A phenylalanine on one of the target's helices, touched by both contacting helices of the binder, is the landmark of this site. The target is a ToxN/AbiQ family toxin from a type III toxin-antitoxin system of Acinetobacter, and the binder is an 85-residue minibinder. All structures and binding effects here are predicted, and none is measured.

Target sequence: MSKPLRFYTIKDDFINKMKSLDFKIQNNYGGTRPYVGVLMVINGLNYYAPLSSYKPKQDKINNITVFKLHEKGNPNNKLGVIHINNMFPVIEDQLIEITIDVTDKYGRLLQNQYEFILHYQEEIQAQALQLYNLVNKNKNSFIARLSCDFKLLESALYD

Starting binder: MSKEELEARKKELEQRFLVLRAIIDERGEELPEDLKKALEEGDIDLAVELLEEFQDLIEDPFVKEVIEIWIEDLREYKEIIEELQ

Modelled complex:
């Protein structure tokens, strides 16, 4: 099994820099938004994607842009999504690994998400690579217009 | 384009409308009531006009892009509906 996926927060200054280049990068909520990675490695750059809690309108999104999460073994208990389309490369020193604290309610949610993500890690990583290739093949497609500009963001990090 | 291809594209665009609306809601923007009514009634020309007006009020560039896609897809949808008649 490849290196396990883990949860991180990302420093605000980095997010603000990347948002100035690509408006598809989501709000960081003062450094509290969780991200999951490493989804893939492209030319030495590690990719991370934002994570959200469940919202009912996510049920209408039935395409490659998200990976839906539910309680392991219980598909009726929906836990949110990974926004694969909003993945981007992150320099390692900008990451802060999240320690999951199951003594509070939010930490228990994260633990349930984490257990599902580990079980489906290969599928999640395959979907990330598939989306990467799809977006780069046709930047004007529906999926690409909803996704980050991966090549632009990569070039900004090789600066 | 054959009738079967037009019907398939029509269905695809209908699914896109659901996705685009869901993204706007997730980003915290609420559609104006007149726009909701135009969409519900299937008044494509009015819906496009109201989406253009709504787009001008939006500050979030991503929501503006989502609205732009929706407008483009509605114009295509209108052409498909007219060709299927």
């Amino acid at each position: 099994m490849s290196k396990p996926l883990r949860f991180y927060t990302i420093k605000d200054d980095f997010i603000n820099k990347m948002k100035s280049l690509d408006f598809k990068i989501q709000n960081n909520y003062g450094g509290t938004r969780p991200y999951v990675g490493v989804l893939m490695v492209i030319n030495g750059l590690n990719y991370y994607a934002p994570l959200s809690s469940y919202k009912p309108k996510q049920d209408k999104i039935n395409n490659i842009t998200v990976f839906k999460l539910h309680e392991k073994g219980n598909p009726n208990n929906k836990l949110g999504v990974i926004h694969i389309n909003n993945m981007f490369p992150v320099i390692e020193d900008q990451l802060i690994e999240i320690t999951i604290d199951v003594t509070d309610k939010y930490g228990r949610l994260l633990q349930n998400q984490y257990e599902f993500i580990l079980h489906y890690q290969e599928e999640i990583q395959a979907q990330a690579l598939q989306l990467y290739n799809l977006v780069n093949k046709n930047k004007n497609s529906f999926i690409a217009r909803l996704s980050c500009d991966f090549k632009l963001l990569e070039s900004a990090l090789y600066d | 384009m054959s009738k079967e291809e037009l019907e398939a594209r029509k269905k695809e665009l209908e699914q896109r409308f659901l996705v685009l609306r869901a993204i706007i809601d997730e980003r915290g923007e609420e559609l104006p009531e007149d726009l909701k009514k135009a969409l519900e009634e299937g008044d494509i020309d009015l819906a496009v006009e109201l989406l253009e007006e709504f787009q001008d009020l939006i500050e979030d560039p991503f929501v503006k892009e989502v609205i732009e896609i929706w407008i483009e897809d509605l114009r295509e949808y209108k052409e498909i509906i007219e060709e299927l008649q």

That landmark is the target's F142, near R145 and L146. The binder meets the site with helices 1 and 4. Every mutation is in the binder, and each mutant is compared with the template, the best design so far.

## V66A

Problem: V66, on helix 4, only grazes the target's L146. What does V66A do?

Solution: Predicted affinity rises, and the mutant becomes the template. A66 has no steady target contact, but binder Q15 gains hydrogen bonds to the backbone of target K60 and N62, while A22, D25 and E26 lose contacts. The smaller side chain may let the binder settle differently.

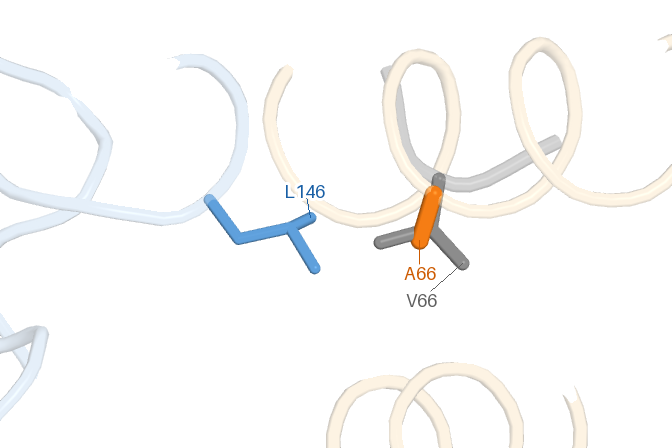
V66A beside target L146, with the old side chain gray, the new one orange and target residues blue. These views use one predicted model apiece and draw its polar contacts as dashes; the discussion ignores those that don't recur across predictions.

## E26D

Problem: In the template, E26 on helix 1 forms salt bridges with the target's R33 and K55. How does the shorter acid in E26D fare?

Solution: Predicted affinity falls sharply, so the template stands. D26 keeps only the K55 bridge, and binder Q15 and R27 each lose a hydrogen bond. Aspartate is probably too short to serve both partners.

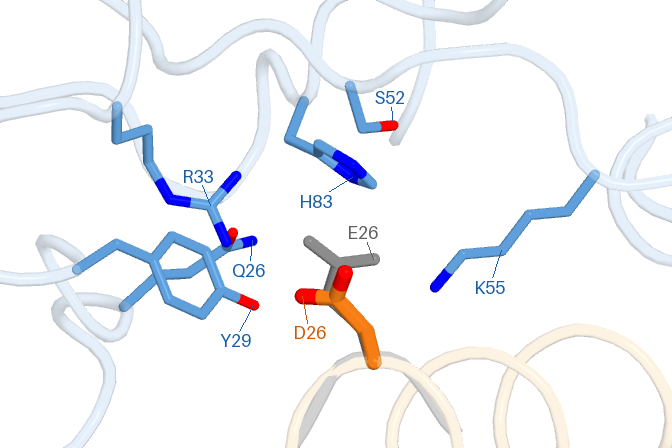
E26D with target R33, K55 and H83.

## E26V

Problem: E26V trades the same bridging glutamate for a small hydrophobic residue. What follows?

Solution: The mutant is far less likely to bind, by the model, and is dropped. V26 rests against target K57 and Q58 and hydrogen-bonds to K55 through its backbone, while binder Q15 loses its hold. These contacts apparently cannot replace the salt bridges.

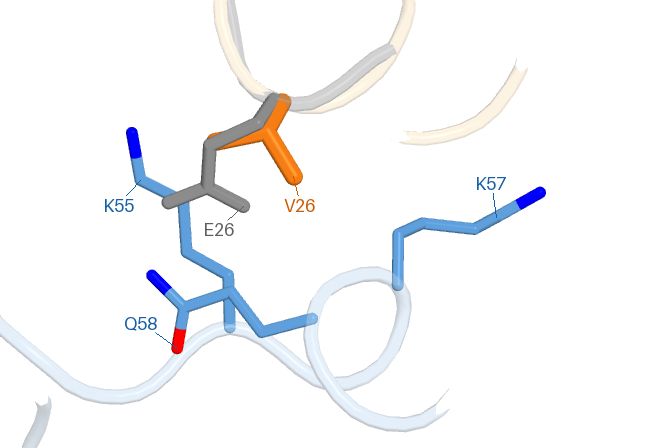
E26V with target K55, K57 and Q58, the old binder laid onto the new pose.

## V19I+L20N

Problem: On helix 1, V19 touches target F142, and L20 touches both F142 and L146. What is the effect of V19I+L20N?

Solution: The pair is computed to be strongly unfavorable and is discarded. The model cannot place the binder reliably. A polar asparagine may suit this hydrophobic patch poorly, or isoleucine may crowd it, but their effects cannot be separated.

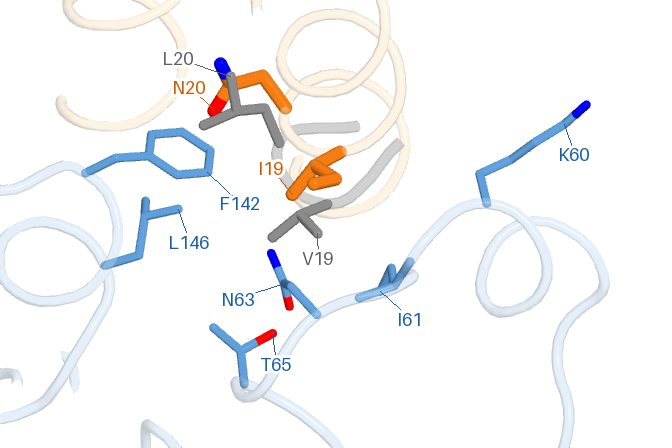
V19I+L20N near target N63, F142 and L146.

## V19P+F62L

Problem: V19 contacts target F142, while F62 on helix 4 lies against target F23, K24 and L146. What happens with V19P+F62L?

Solution: Predicted affinity decreases greatly, and neither mutation is kept. P19 only brushes target K60, I61 and N63, L62 retains just L146, and binder Q15 loses its contacts. Proline tends to disrupt helices and leucine covers less surface than phenylalanine, so either could be responsible.

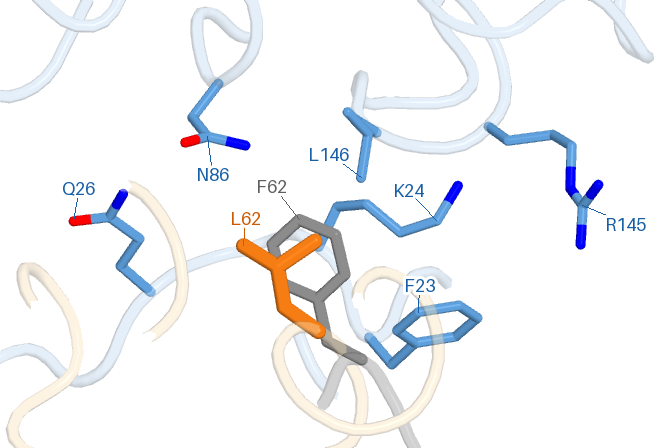
F62L with target F23, K24 and L146.

## E26K

Problem: E26K reverses the charge of the residue bridging target R33 and K55. How does the model respond?

Solution: The mutation is predicted to weaken binding severely and is rejected. No trustworthy pose emerges, though repulsion from the two basic residues is plausible. Together, the three substitutions suggest that this position needs both glutamate's charge and its reach.

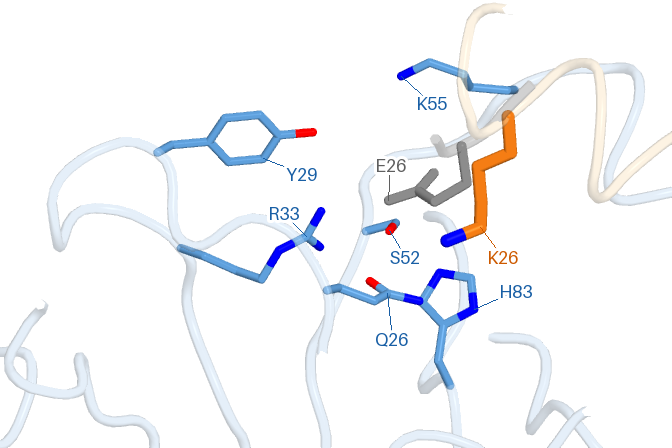
E26K with target R33, K55 and H83.

## P61I+E72Y

Problem: On helix 4, P61 touches target F23, and E72 forms a salt bridge with target R145. What does P61I+E72Y do?

Solution: Predicted affinity falls steeply, leaving the template unchanged. The binder's position is too uncertain to read contacts. Tyrosine cannot form the salt bridge, and losing proline may alter the start of the helix, but neither effect is isolated.

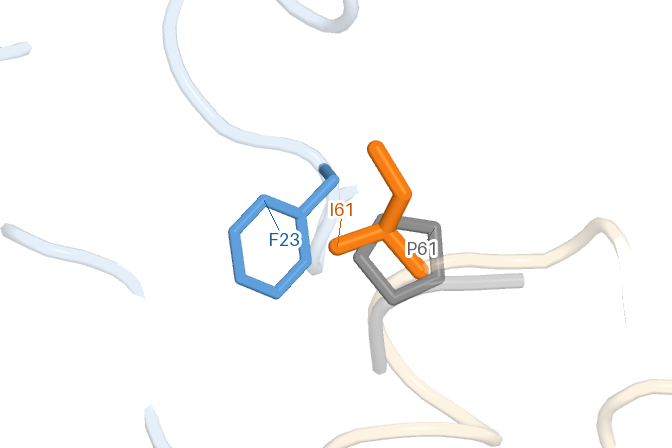
P61I beside target F23.

## F62I

Problem: F62I puts a branched aliphatic side chain where the ring meets target F23, K24 and L146. What is the result?

Solution: By the model, this mutant is much less likely to bind, and it is set aside. It yields no dependable pose. Isoleucine is hydrophobic too, so the site probably favors the size and flat shape of a ring.

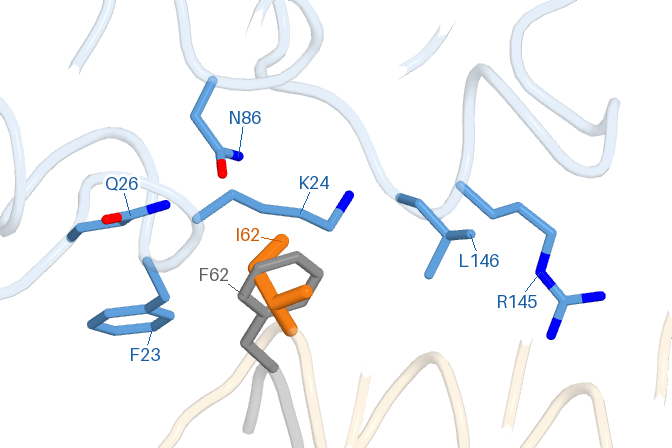
F62I with target F23, K24 and L146.

## F62Y

Problem: F62Y adds a hydroxyl to that same ring among target F23, K24 and L146. How does it fare?

Solution: Predicted affinity increases, and this mutant is the new template. Y62 keeps all three contacts and adds hydrogen bonds to target N85, N86 and the backbone of L146. The ring probably preserves the fit while the hydroxyl finds polar partners at its edge.

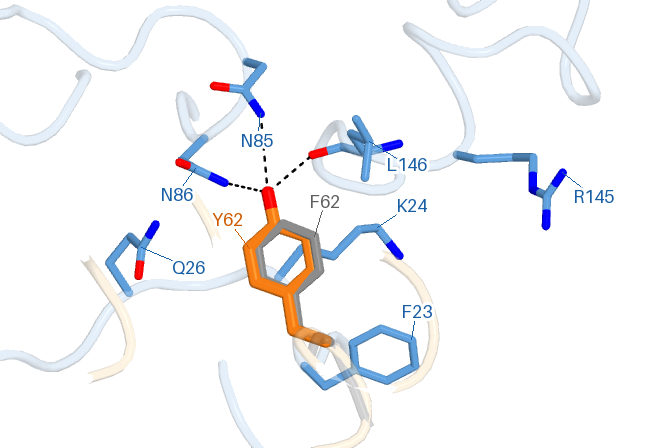
F62Y with target F23, K24, N85, N86 and L146.

## L20Y

Problem: L20 sits against the target's F142 and L146. What does the larger side chain in L20Y do?

Solution: The change is computed to be unfavorable, so leucine stays. Y20 touches L146 but not F142. Binder I69 also loses F142, and binder V19 loses target N63, suggesting that the bulky ring disturbs the surrounding packing.

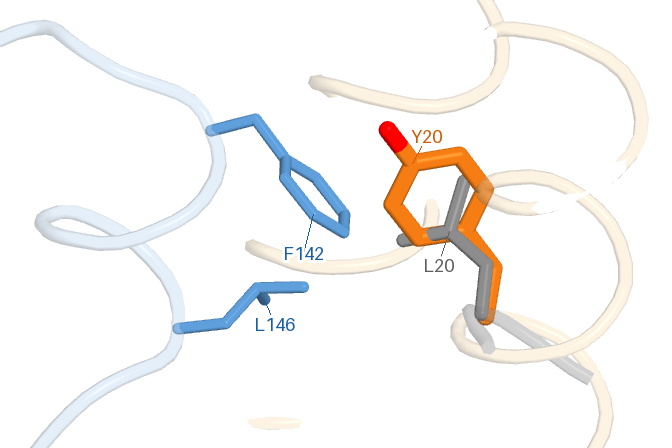
L20Y with target F142 and L146.

## E68K

Problem: E68, on helix 4, makes only glancing contact with target R145. What follows from the charge reversal E68K?

Solution: Predicted affinity is about the same, and the template is retained. K68 lies near the like-charged R145, and binder V19 loses target N63. A flexible lysine at the rim can probably keep the repulsion small.

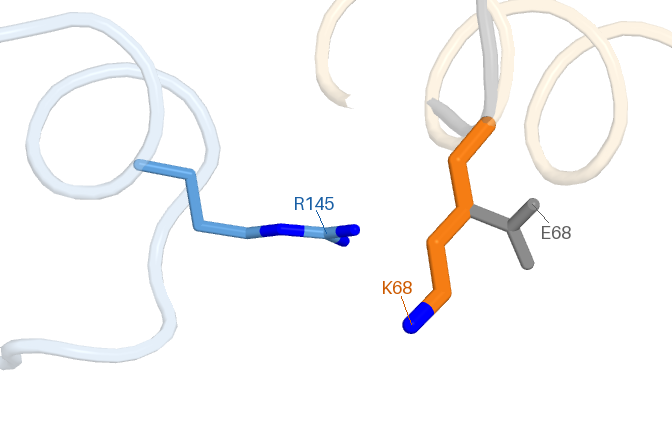
E68K beside target R145.

## R27Y

Problem: R27, on helix 1, hydrogen-bonds to target Q26 and to the backbone of target F23 and I25. What is the effect of R27Y?

Solution: It is predicted to weaken binding greatly and is not kept. Y27 merely skims Q26, and binder Q15 loses its contacts, although A22 and E26 gain some. Arginine's several hydrogen-bond donors probably hold this loop in a way tyrosine cannot.

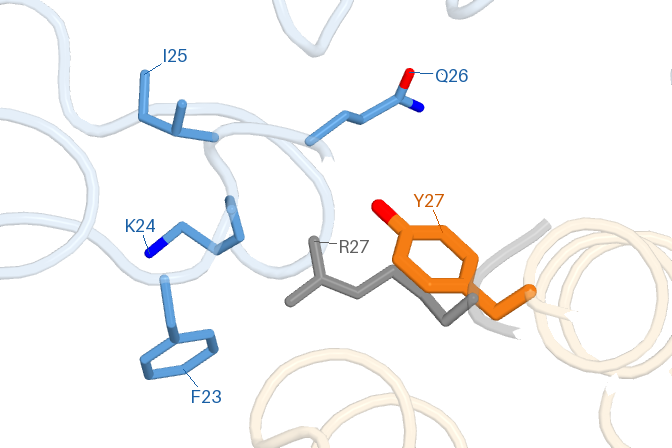
R27Y with target F23, I25 and Q26.

## R21D+E65L

Problem: R21 on helix 1 lies near the like-charged target K57, and E65 on helix 4 forms a salt bridge with target R145. What does R21D+E65L do?

Solution: The pair is predicted to strengthen binding, and both mutations enter the template. D21 forms a salt bridge with K57, L65 leans on target F23, and binder E68 now bridges to R145. Relief of repulsion or added hydrophobic contact could explain the gain, and this mutant alone cannot tell them apart.

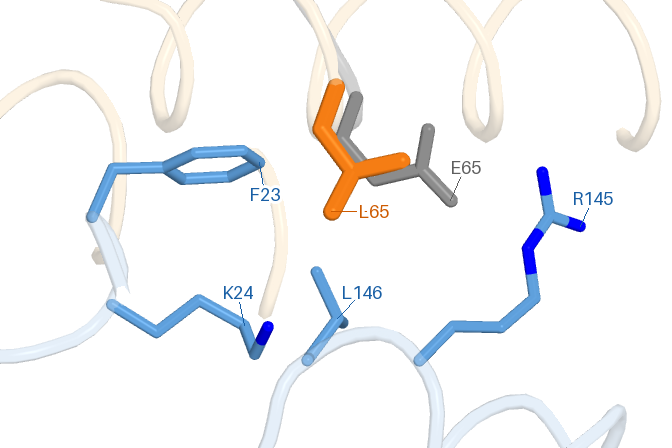
E65L with target F23 and R145.

## D21N

Problem: D21 touches target K57 and forms a salt bridge with it. What happens when D21N removes the charge?

Solution: Predicted affinity hardly moves, and D21 stays. N21 still touches K57, and binder D25 picks up a salt bridge to it, which may compensate.

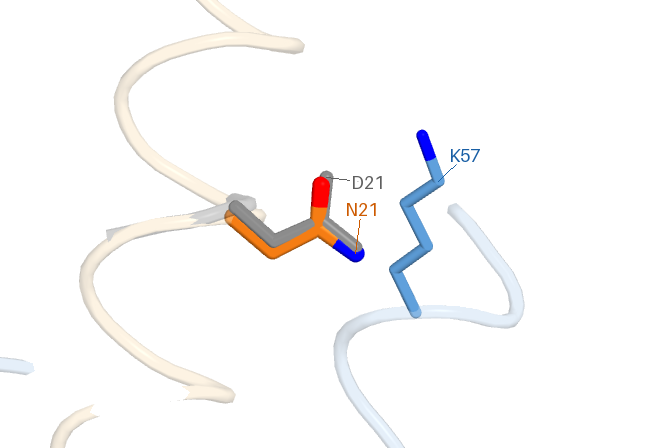
D21N beside target K57.

## L65E

Problem: L65 rests against target F23. What does the reversion L65E do?

Solution: The mutant is about as likely to bind, by the model, so the template keeps L65. E65 regains its bridge to target R145 as binder E68 loses its own. Because this mutant retains D21, the earlier gain probably comes mainly from replacing R21.

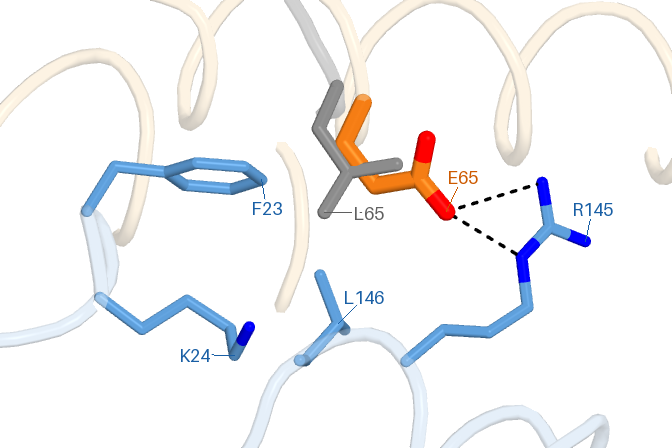
L65E with target F23 and R145.

## L65M

Problem: L65M offers target F23 a longer, more flexible neighbor than leucine. How does it fare?

Solution: The change is computed to be roughly neutral and is not adopted. M65 touches both F23 and R145, while binder E68 loses its salt bridge. This position seems to accept either hydrophobic contact or a charge pair.

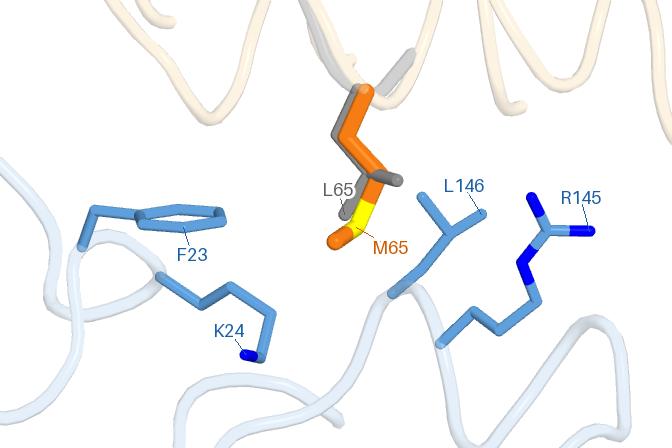
L65M with target F23 and R145.

## D21S

Problem: D21S puts a small, neutral residue in place of the aspartate paired with target K57. What is the result?

Solution: Predicted affinity is essentially unchanged, and the template stands. S21 hydrogen-bonds to K57, and binder V19 loses target N63. With aspartate, asparagine and serine all comparable, removing arginine's positive charge probably matters more than making a salt bridge.

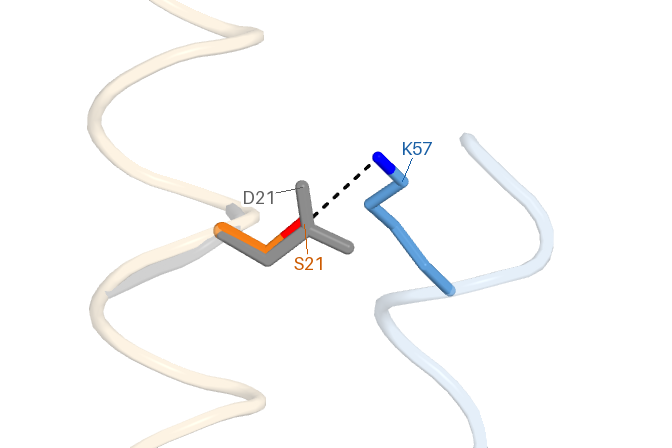
D21S beside target K57.

## What the target favors

The best design is R21D+F62Y+E65L+V66A. By the model, it is far more likely to bind than the start, and its interface is predicted with confidence.

Final binder: MSKEELEARKKELEQRFLVLDAIIDERGEELPEDLKKALEEGDIDLAVELLEEFQDLIEDPYVKLAIEIWIEDLREYKEIIEELQ

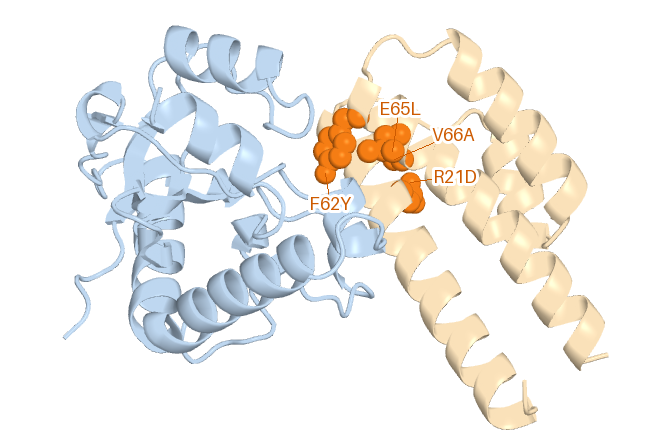
The final complex, with the target pale blue, the binder pale orange and side chains that differ from the start as orange spheres.

The predictions favor a hydrophobic core against the target's F142 and L146, supplied by binder V19, L20, I23 and I69, with leucine preferred to tyrosine at 20. Binder position 62 wants an aromatic ring against target F23, K24 and L146, ideally tyrosine, which also reaches N85 and N86. Alanine is preferred to valine at 66.

Among the binder's polar residues, the predictions favor glutamate at 26 for the basic patch at target R33 and K55, and arginine at 27 for the loop from target F23 to Q26. Binder Q15 holds the backbone of target K60 and N62, and E72 pairs with target R145, though neither is tested alone. Position 21 accepts an acidic or neutral polar residue, while 65 and 68 tolerate varied chemistry.

The changes to avoid, on these predictions, are a positive charge facing target K57, shortening or removing the acid at binder position 26, and replacing the ring at 62 with an aliphatic side chain or the arginine at 27 with tyrosine.